Interviewer: Let's start with the surface that the binder covers. The target is a DUF1617 family protein from Bacillaceae, and the chain here may be only one domain of it. The binder is a nanobody, and residues are counted straight along each chain.
Target sequence: MIVKIENKYLEQAIDLLFHLSLKGKKSRHRTKLIRKMSERLQEVDEQRVELAKEHAKKDEDGEPVKIDGGKRFDIEDQEAFNHDLKELYEEQLVLDGGDNQGMLKTIRDVLLNCDKEFSGQEAAVYDYLCDQFEGGEA
Starting binder sequence: QVQLQESGGGLVQPGGSLRLSCIASGRTLITYVIGWFRQVPGKERTFVSGINWFLGTTYYVNSVKGRFTISRDRAKNTVYLQMNSLKPEDTAVYYCAAERFLSGEPYWGQGTQVTVSS

Modelled complex:
């Protein structure tokens, strides 16, 4: 069983999974999945910072120029940066069967048998997760 | 939305210590990095320290590494900044901030004054 989740959905997926009322093995496996997603989300943020440094204007010493209290980089070509950022956000977290098989099966069953009602963006995220856990490659 | 309330600022001599607190309310913090920025009058806010709420990963600007320690209490929805070995250049208004990774929109507290003076 292989589950693939685009980076851009990780934050909303974590929110959705966190608010499911689960106990026992289902709760433990949900927490394990959230941890893997959270670790990936942190990695993606680090990669975004590196992309921003690559696209930043450089000072006389060749260092990236910072703005907004050092929180952001002064981007030279915003369109080029947005293109690379879009690619990063569309890359997928790949969860394979190996040591994850029990967790993936448990969470698939949780999602497909979920009786919680979702609306709006939460429903879209729920539908996406169901599609990804049903074994479709996207 | 997230509401942030800082406390713990004050006047302290060089070499002294203060502990800042930031209480967060309004929503779950599981996908947030919460931390501290500081501002000297006439200058922009600059990053000091942050903590990934769920994972516990900590971040520090180089000038405070080894002197400041950030931590969180998940039961109280509170982030602490323990500031040791304080120097006059640490004098600033300290702001608590909360950011979601993908949304990029920060929430800010009202600020607390820290003054390090002889």
């Amino acid at each position: 069983m292989i589950v693939k989740i685009e980076n851009k959905y990780l934050e909303q997926a974590i929110d959705l999974l966190f608010h499911l009322s689960l106990k026992g093995k289902k709760s433990r496996h949900r927490t394990k999945l959230i941890r893997k997603m959270s670790e990936r989300l942190q990695e993606v943020d680090e990669q975004r910072v590196e992309l921003a440094k690559e696209h930043a204007k450089k000072d006389e010493d060749g260092e990236p120029v910072k703005i907004d209290g050092g929180k952001r980089f002064d981007i030279e070509d915003q369109e080029a940066f947005n293109h690379d950022l879009k690619e990063l956000y569309e890359e997928q977290l790949v969860l394979d069967g190996g040591d994850n098989q029990g967790m993936l099966k448990t969470i698939r069953d949780v999602l497909l048998n979920c009786d919680k009602e979702f609306s709006g963006q939460e429903a879209a995220v729920y539908d996406y997760l169901c599609d990804q856990f049903e074994g479709g490659e996207a | 939305q997230v509401q942030l309330q800082e406390s713990g600022g004050g006047l302290v001599q060089p070499g002294g210590s203060l502990r800042l607190s930031c209480i967060a309310s309004g929503r779950t913090l599981i996908t947030y990095v919460i931390g501290w920025f500081r501002q000297v009058p006439g200058k922009e806010r600059t990053f000091v320290s942050g903590i990934n709420w769920f994972l516990g990963t900590t971040y520090y600007v180089n000038s405070v590494k080894g002197r400041f320690t950030i931590s969180r209490d998940r039961a109280k929805n509170t982030v602490y900044l323990q500031m040791n070995s304080l120097k006059p250049e640490d004098t600033a208004v300290y702001y608590c901030a909360a950011e979601r990774f993908l949304s990029g929109e920060p929430y800010w507290g009202q600020g607390t004054q820290v003054t390090v003076s002889s």
What does the nanobody face?

Designer: Mostly helices, plus a loop with Asp68, Gly69 and Lys71. Greasy target residues such as Ile14, Phe18, Ile34 and Leu41 sit among charged ones such as Glu11, Asp15, Arg35 and Asp45. In the starting pose, the binder's first loop (CDR1) lies near Ile14 and Phe18, its second (CDR2) near Ile34 to Gln42, and its third (CDR3) near Glu11, Leu41 and Lys71. Everything here, structures and outcomes alike, is a structural model's prediction: plausible, but not tested by experiment.

Interviewer: Take Tyr59 to Phe in CDR2 with Ser103 to Arg in CDR3. Is this double mutant a stronger binder?

Designer: No, it's predicted to bind about as well, so the parent sequence stays as it is. Tyr59 hydrogen-bonds to the target's Gln42; Phe59 only packs against it. Ser103 hardly meets the target's Glu11, while Arg103 forms a salt bridge with it. Elsewhere, the binder's Arg100 loses its salt bridge to Asp15. My inference is that the new charge pairing roughly offsets the losses.

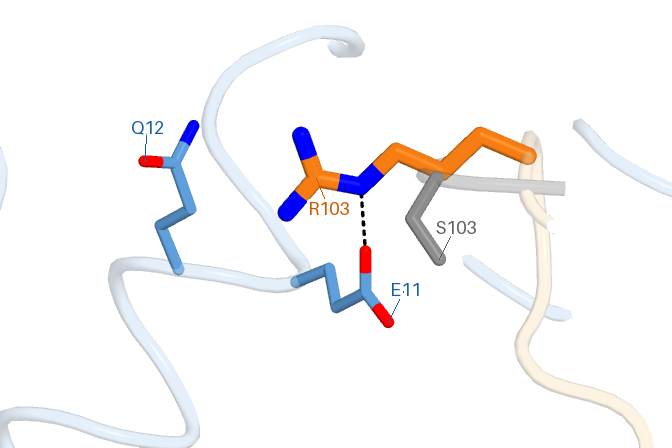
Ser103 to Arg, with the old side chain in gray, the new one in orange and the target's Glu11 and Gln12 in blue. Dashes in these pictures mark polar contacts in a single prediction; the discussion ignores those that don't recur across predictions.

Interviewer: Next, Ile30 to Asn in CDR1, on its own. Would it compromise the binder's hold on the target?

Designer: Yes, the predicted hold is weaker, and the parent keeps Ile30. That isoleucine packs against the target's Ile14 and Phe18, and Asn30 keeps only the Phe18 contact. Asparagine is polar, so it probably gains less from greasy neighbors.

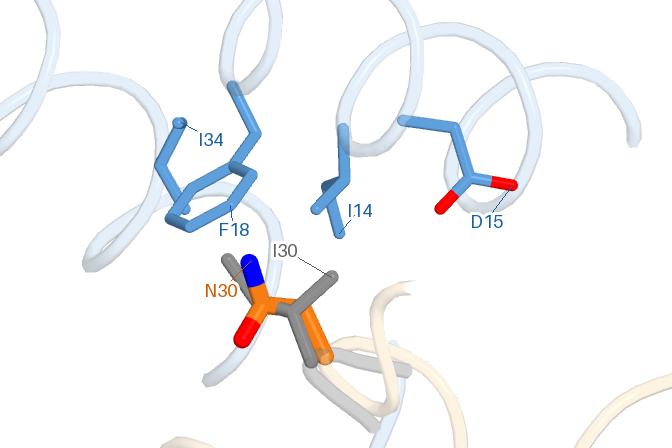
Ile30 to Asn, beside the target's Ile14, Asp15, Phe18 and Ile34.

Interviewer: What about Thr at the same position, Ile30 to Thr, together with Glu99 to Asp in CDR3? Does that tighten or loosen the grip?

Designer: Loosen it, by a large margin in the prediction. The parent is unchanged. Ile30 has its greasy packing, and Glu99 has a salt bridge with the target's Lys71. With both mutations, the model finds no bound arrangement it trusts, so there are no new contacts to read. Threonine offers less greasy surface, and aspartate is a shorter acid that may not reach the lysine as well. The two changes can't be separated here.

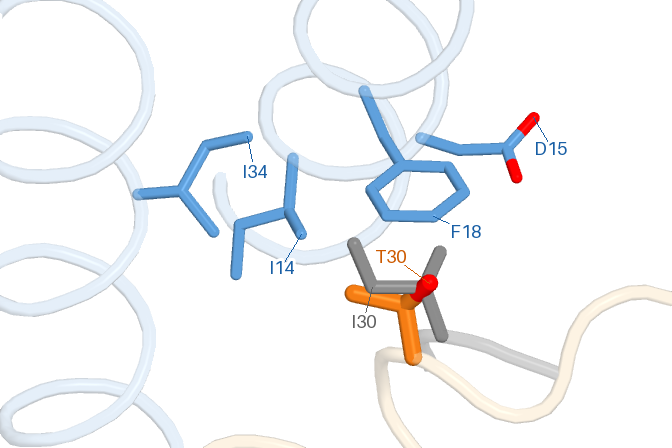
Ile30 to Thr, beside the target's Ile14, Asp15, Phe18 and Ile34.

Interviewer: Now two glycines: Leu55 to Gly in CDR2 and Phe101 to Gly in CDR3. What's the verdict?

Designer: Unfavourable, with far weaker predicted binding, so neither is kept. In the parent, Leu55 packs against the target's Ser38, Glu39 and Gln42. Phe101 packs against Leu41 and Asp45, and its backbone hydrogen-bonds to Glu11. Glycine has no side chain to fill either place, which likely explains the damage, though not how it divides between the two. The mutant's pose is too uncertain to interpret.

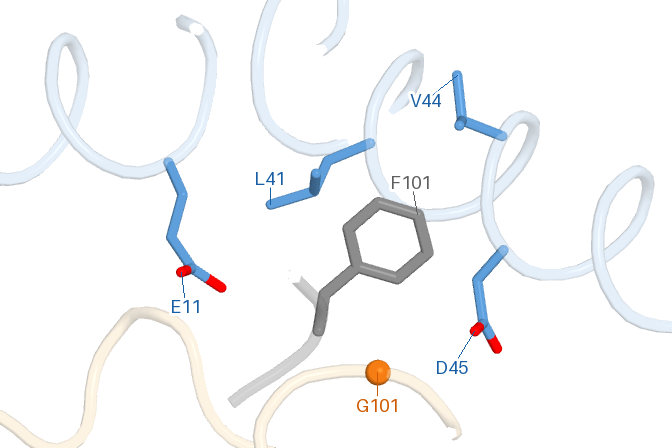
Phe101 to Gly, laid onto the earlier design's pose, near the target's Glu11, Leu41, Val44 and Asp45.

Interviewer: Staying in CDR2, consider Phe54 to Tyr with Leu55 to Met. Is that mutant a stronger binder?

Designer: No, it's predicted to be a much weaker one, and the parent keeps Phe54 and Leu55. Phe54 packs against the target's Ile34, Arg35 and Ser38, next to the patch that Leu55 covers. Both replacements are of similar size to the originals, so the drop is hard to explain. The model gives no reliable pose, and nothing here shows which mutation is responsible.

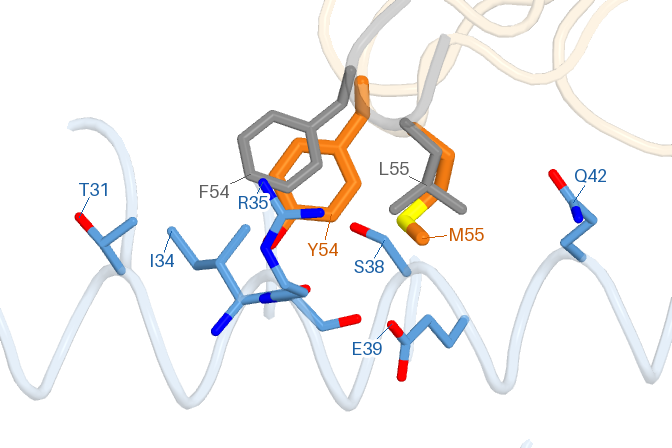
Phe54 to Tyr and Leu55 to Met, laid onto the earlier design's pose, near the target's Ile34, Arg35, Ser38 and Gln42.

Interviewer: Here is a triple mutant: Ile30 to Asn, Phe54 to Tyr and Phe101 to Leu. Would it compromise the hold?

Designer: Unlikely; the hold is predicted to tighten, and all three mutations enter the parent sequence. Asn30 again keeps Phe18 and loses Ile14. Tyr54 packs on the same three target residues as Phe54 did, and Leu101 still packs on Leu41 and Asp45. The neighboring Leu102 shifts, and its backbone hydrogen bond moves from Glu11 to Asp45. Since Ile30 to Asn alone is predicted to hurt, the benefit probably comes from the other two or from the combination. The contacts don't say which.

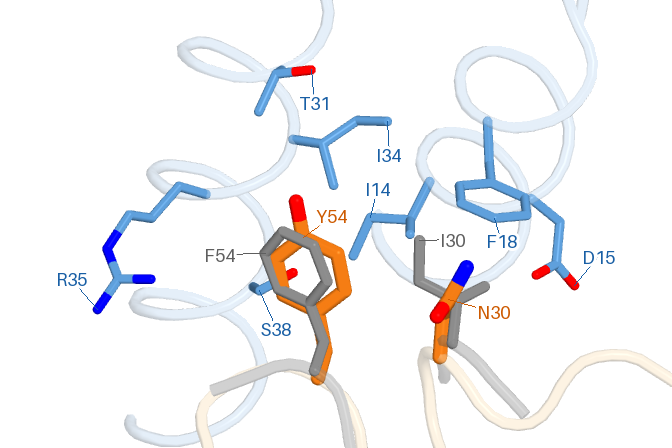
Ile30 to Asn and Phe54 to Tyr, near the target's Ile14, Phe18, Ile34, Arg35 and Ser38.

Interviewer: Two positions with no steady target contact come next: Val33 to Ile in CDR1 and Pro106 to Leu in CDR3. Do they tighten or loosen the grip?

Designer: Tighten it, according to the prediction, and both join the parent. Yet Ile33 only grazes the target's Asp45, and Leu106 only grazes Lys71. The clearer gains lie elsewhere: a hydrogen bond between the backbones of the binder's Arg45 and the target's Gly69, and one from Tyr59 to Glu46. The two mutations may act indirectly, by settling the binder's own loops, but the contacts don't establish that.

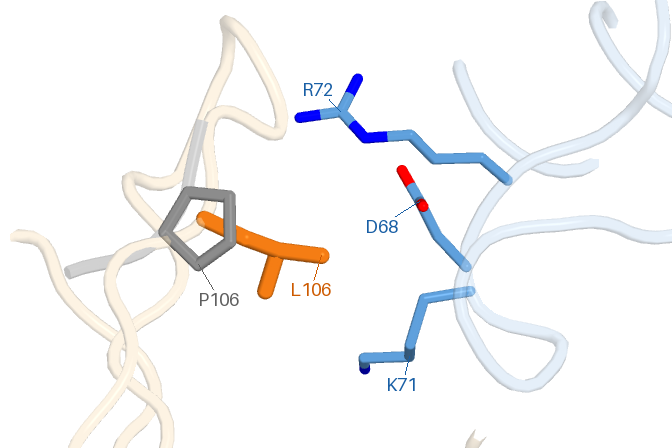
Pro106 to Leu, near the target's Asp68, Lys71 and Arg72.

Interviewer: Then Ile33 to Tyr, Tyr54 to Met and Leu102 to Val, all together. What's the verdict?

Designer: Neutral: predicted binding is about unchanged, so the parent stays put. Tyr33 still only brushes the target, now at Gln42 and Asp45. Met54 keeps Ile34 and Ser38 but drops Arg35. Val102 loses Lys8 and Tyr89 as packing partners, keeps Leu41 and picks up Glu11. Met and Val are both greasy, which may be why these spots tolerate them, but a harmful change could be hidden by a helpful one.

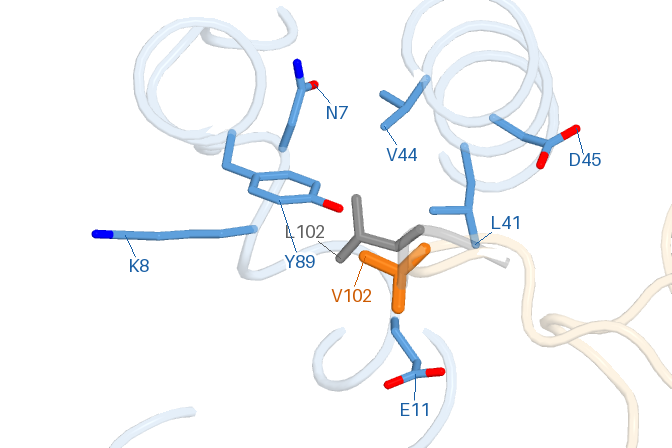
Leu102 to Val, near the target's Lys8, Glu11, Leu41, Asp45 and Tyr89.

Interviewer: Thr31 to Arg in CDR1, with Leu106 to Ile in CDR3. Is this one a stronger binder?

Designer: No, the prediction is far weaker binding, and the parent keeps Thr31 and Leu106. Thr31 is a small residue packed against the target's Glu11, Ile14 and Leu41. Arginine is much larger, so it may not fit there, even with an acid close by. Leu106 makes only faint contact with Lys71. The model can't place this mutant with confidence, and the two effects remain entangled.

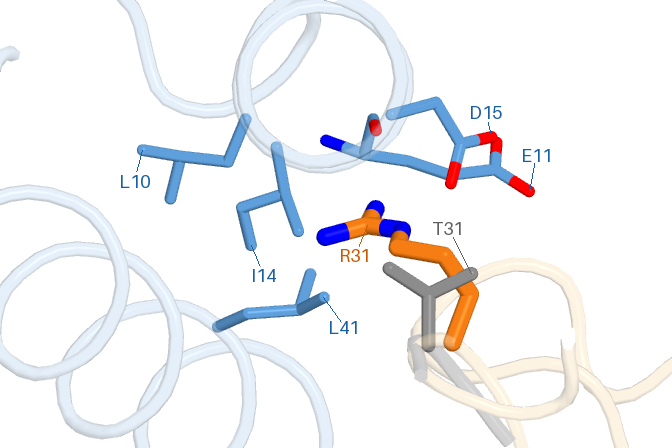
Thr31 to Arg, laid onto the earlier design's pose, near the target's Glu11, Ile14, Asp15 and Leu41.

Interviewer: A set that brings in charge: Asn52 to Asp and Tyr54 to Asp in CDR2, and Leu102 to Arg in CDR3. Would it compromise the hold?

Designer: Yes, severely, by the prediction. None of the three is carried forward. Asn52 hydrogen-bonds to the target's Gln42, Tyr54 packs around Ile34, and Leu102 packs on Lys8, Leu41 and Tyr89. Putting charge against partly greasy surface is a likely cost at 54 and 102. No trustworthy pose emerges, so the blame can't be shared out.

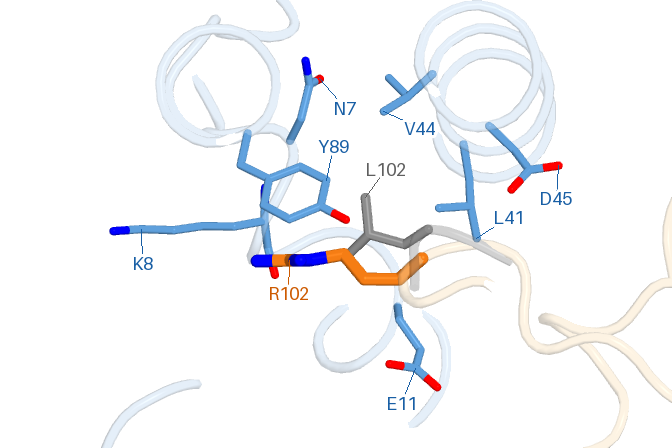
Leu102 to Arg, laid onto the earlier design's pose, near the target's Lys8, Leu41, Asp45 and Tyr89.

Interviewer: A single mutation in CDR1: Thr28 to His. Does it tighten or loosen the grip?

Designer: Tighten it, the model predicts, and His28 enters the parent sequence. Thr28 packs on the target's Phe18 and hydrogen-bonds to His19. His28 turns to Asp15 instead, both packing on it and hydrogen-bonding to it. Histidine is polar and can carry positive charge, so an acidic partner plausibly suits it. There are small trades elsewhere: Tyr59 loses its bond to Glu46, while the backbone of Ser103 gains one to Arg48.

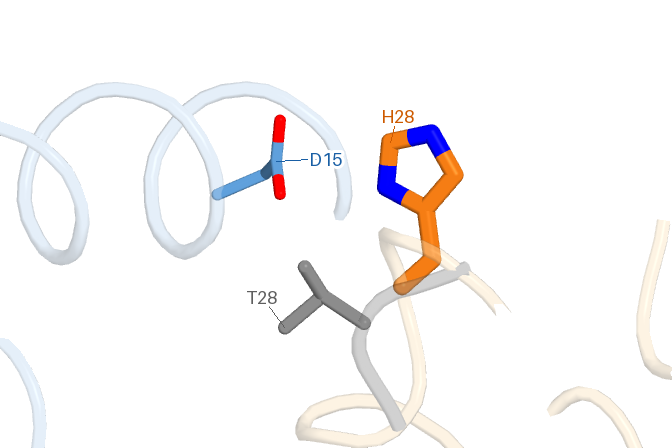
Thr28 to His, with the old binder laid onto the new pose, near the target's Asp15.

Interviewer: Now two arginines: Arg27 to Lys in CDR1 and Arg100 to Tyr in CDR3. What's the verdict?

Designer: Unfavourable, with much weaker predicted binding, so both arginines stay. Arg27 forms salt bridges with the target's Asp15 and Glu122, and Lys27 holds no steady contact. Arg100 has a salt bridge to Glu11, whereas Tyr100 packs there and makes a hydrogen bond. The lost charge pairing on this acidic patch probably matters, but the pair doesn't reveal which arginine counts for more.

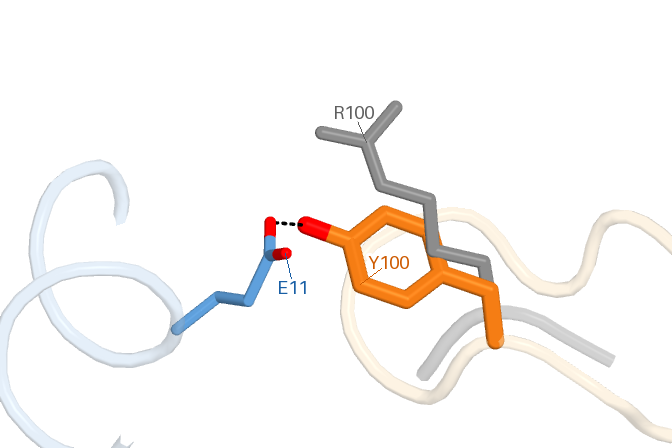
Arg100 to Tyr, facing the target's Glu11.

Interviewer: Back to CDR2 with Tyr54 to Leu alone. Is it a stronger binder?

Designer: No, it's a weaker binder in the prediction, and Tyr54 remains. Tyr54 packs on the target's Ile34 and Ser38; Leu54 reaches only Ile34. Nearby, Thr57 loses its contacts with Gln42, and the framework residue Phe47 loses Lys71. Leucine is greasy but shorter than tyrosine, so it likely covers less of this patch.

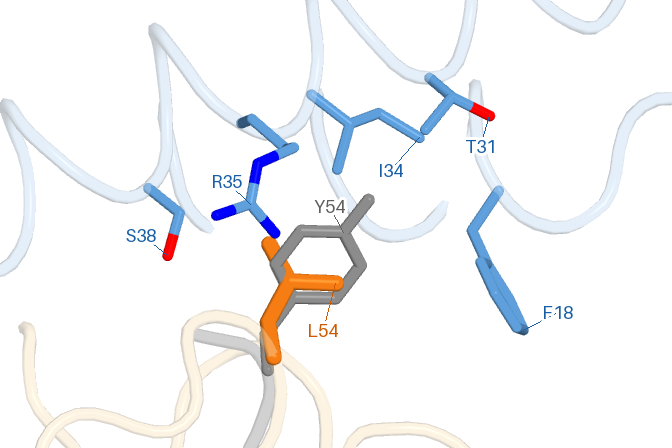
Tyr54 to Leu, near the target's Phe18, Ile34, Arg35 and Ser38.

Interviewer: And its neighbor, Leu55 to Phe, also alone. Would that compromise the hold?

Designer: Yes, the hold is predicted to weaken, and the parent keeps Leu55. Phe55 still packs on the target's Arg35, Ser38 and Glu39 but loses Gln42. Asn52 and Thr57 also lose their hydrogen bonds to that same glutamine. A bulkier ring may be disturbing the polar cluster around it.

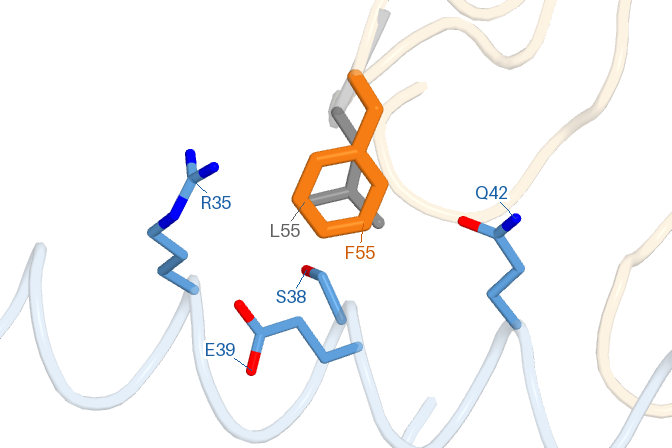
Leu55 to Phe, near the target's Arg35, Ser38, Glu39 and Gln42.

Interviewer: Position 30 is asparagine in the parent now. Does Asn30 to Phe tighten or loosen the grip?

Designer: Loosen it, and by a lot, in the prediction. Asn30 stays. This is a puzzling one, because Asn30 barely meets the target's Ile14 and Phe18, while Phe30 packs on both and on Ile34 too. Thr31 even gains a hydrogen bond to Glu11. Small losses around Leu102 and Ser103 don't seem enough to account for the drop, so the contacts leave it unexplained.

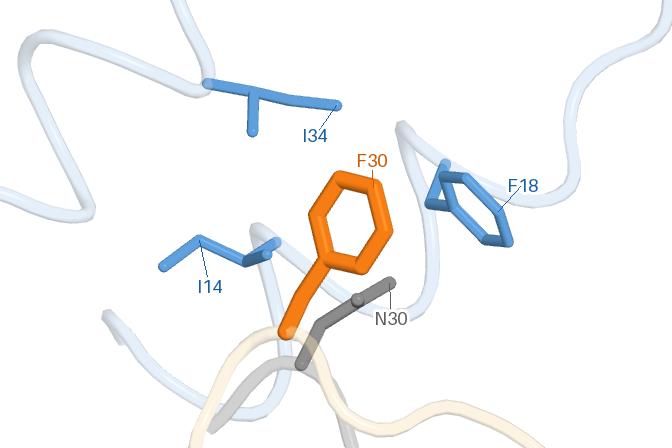
Asn30 to Phe, near the target's Ile14, Phe18 and Ile34.

Interviewer: Next, Asn30 to Pro, Thr57 to Leu in CDR2 and Gly104 to Thr in CDR3. What's the verdict on the three together?

Designer: Unfavourable, with far weaker predicted binding; the parent is unchanged. Thr57 hydrogen-bonds to the target's Gln42, which a leucine side chain can't do. Proline is rigid, and replacing glycine takes away flexibility, so the loops may suffer as well. The predicted pose is unreliable, and no single mutation can be singled out.

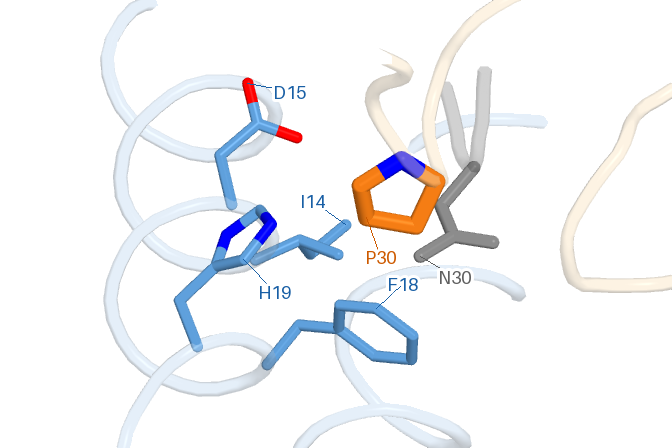
Asn30 to Pro, near the target's Ile14, Asp15, Phe18 and His19.

Interviewer: Tyr54 to Ile and Leu55 to Thr in CDR2, with Glu99 to Lys in CDR3. Is that mutant a stronger binder?

Designer: No, it's predicted to be weaker, and the parent keeps all three residues. Ile54 packs on the target's Phe18 and Ile34 but leaves Ser38. Thr55 retains only Arg35. Glu99 bridges to Arg48 and Lys71, whereas Lys99 pairs with Asp45 and sits close to Arg48, a like charge. The whole pose shifts, and Arg27 loses its salt bridge to Asp15. Reversing the charge at 99 probably costs something, but its share can't be isolated.

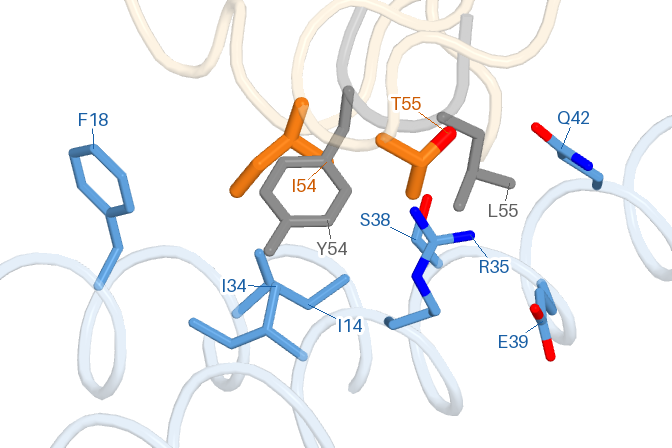
Tyr54 to Ile and Leu55 to Thr, near the target's Phe18, Ile34, Arg35, Ser38 and Gln42.

Interviewer: Which sequence comes out on top, then?

Designer: The parent that includes His28. It's predicted to bind far better than the starting sequence, and it carries Thr28 to His, Ile30 to Asn, Val33 to Ile, Phe54 to Tyr, Phe101 to Leu and Pro106 to Leu.
Final binder sequence: QVQLQESGGGLVQPGGSLRLSCIASGRHLNTYIIGWFRQVPGKERTFVSGINWYLGTTYYVNSVKGRFTISRDRAKNTVYLQMNSLKPEDTAVYYCAAERLLSGELYWGQGTQVTVSS

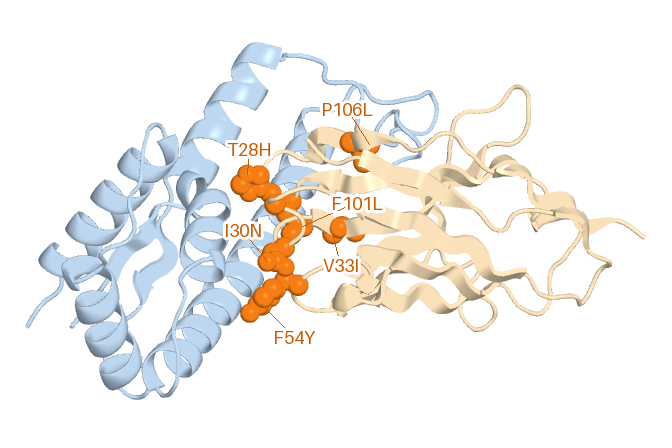
The whole final complex, with the target in pale blue, the binder in pale orange and the side chains that differ from the start as orange spheres.

Interviewer: So what does this target want from a binder?

Designer: The predictions favor matching each patch in kind. Facing the acidic residues Glu11, Asp15 and Glu122, they favor arginine at 27 and 100 and histidine at 28; only the histidine is tested alone. Near Lys71 and Arg48, they favor glutamate at 99, though its replacements always come with other changes.

Along Ile34 to Gln42, position 54 wants a long side chain, preferably aromatic: tyrosine serves well, leucine alone is worse, and methionine is tolerated in company. Position 55 wants leucine, since phenylalanine alone is worse and glycine, methionine and threonine all appear in weaker mutants. Asn52 and Thr57 are worth keeping for their hydrogen bonds to Gln42, with less certainty.

Around Leu41, leucine suits 101 and 102, and valine at 102 is tolerated in company. Avoid glycine at 101 and arginine at 102, with the caution that neither is tested alone. Keep Thr31 small.

Position 30 warns against simple rules. Isoleucine beats asparagine in the starting sequence, yet asparagine belongs to the best one, and phenylalanine there is predicted to be much worse despite touching more of the target. More contact doesn't guarantee a better predicted hold.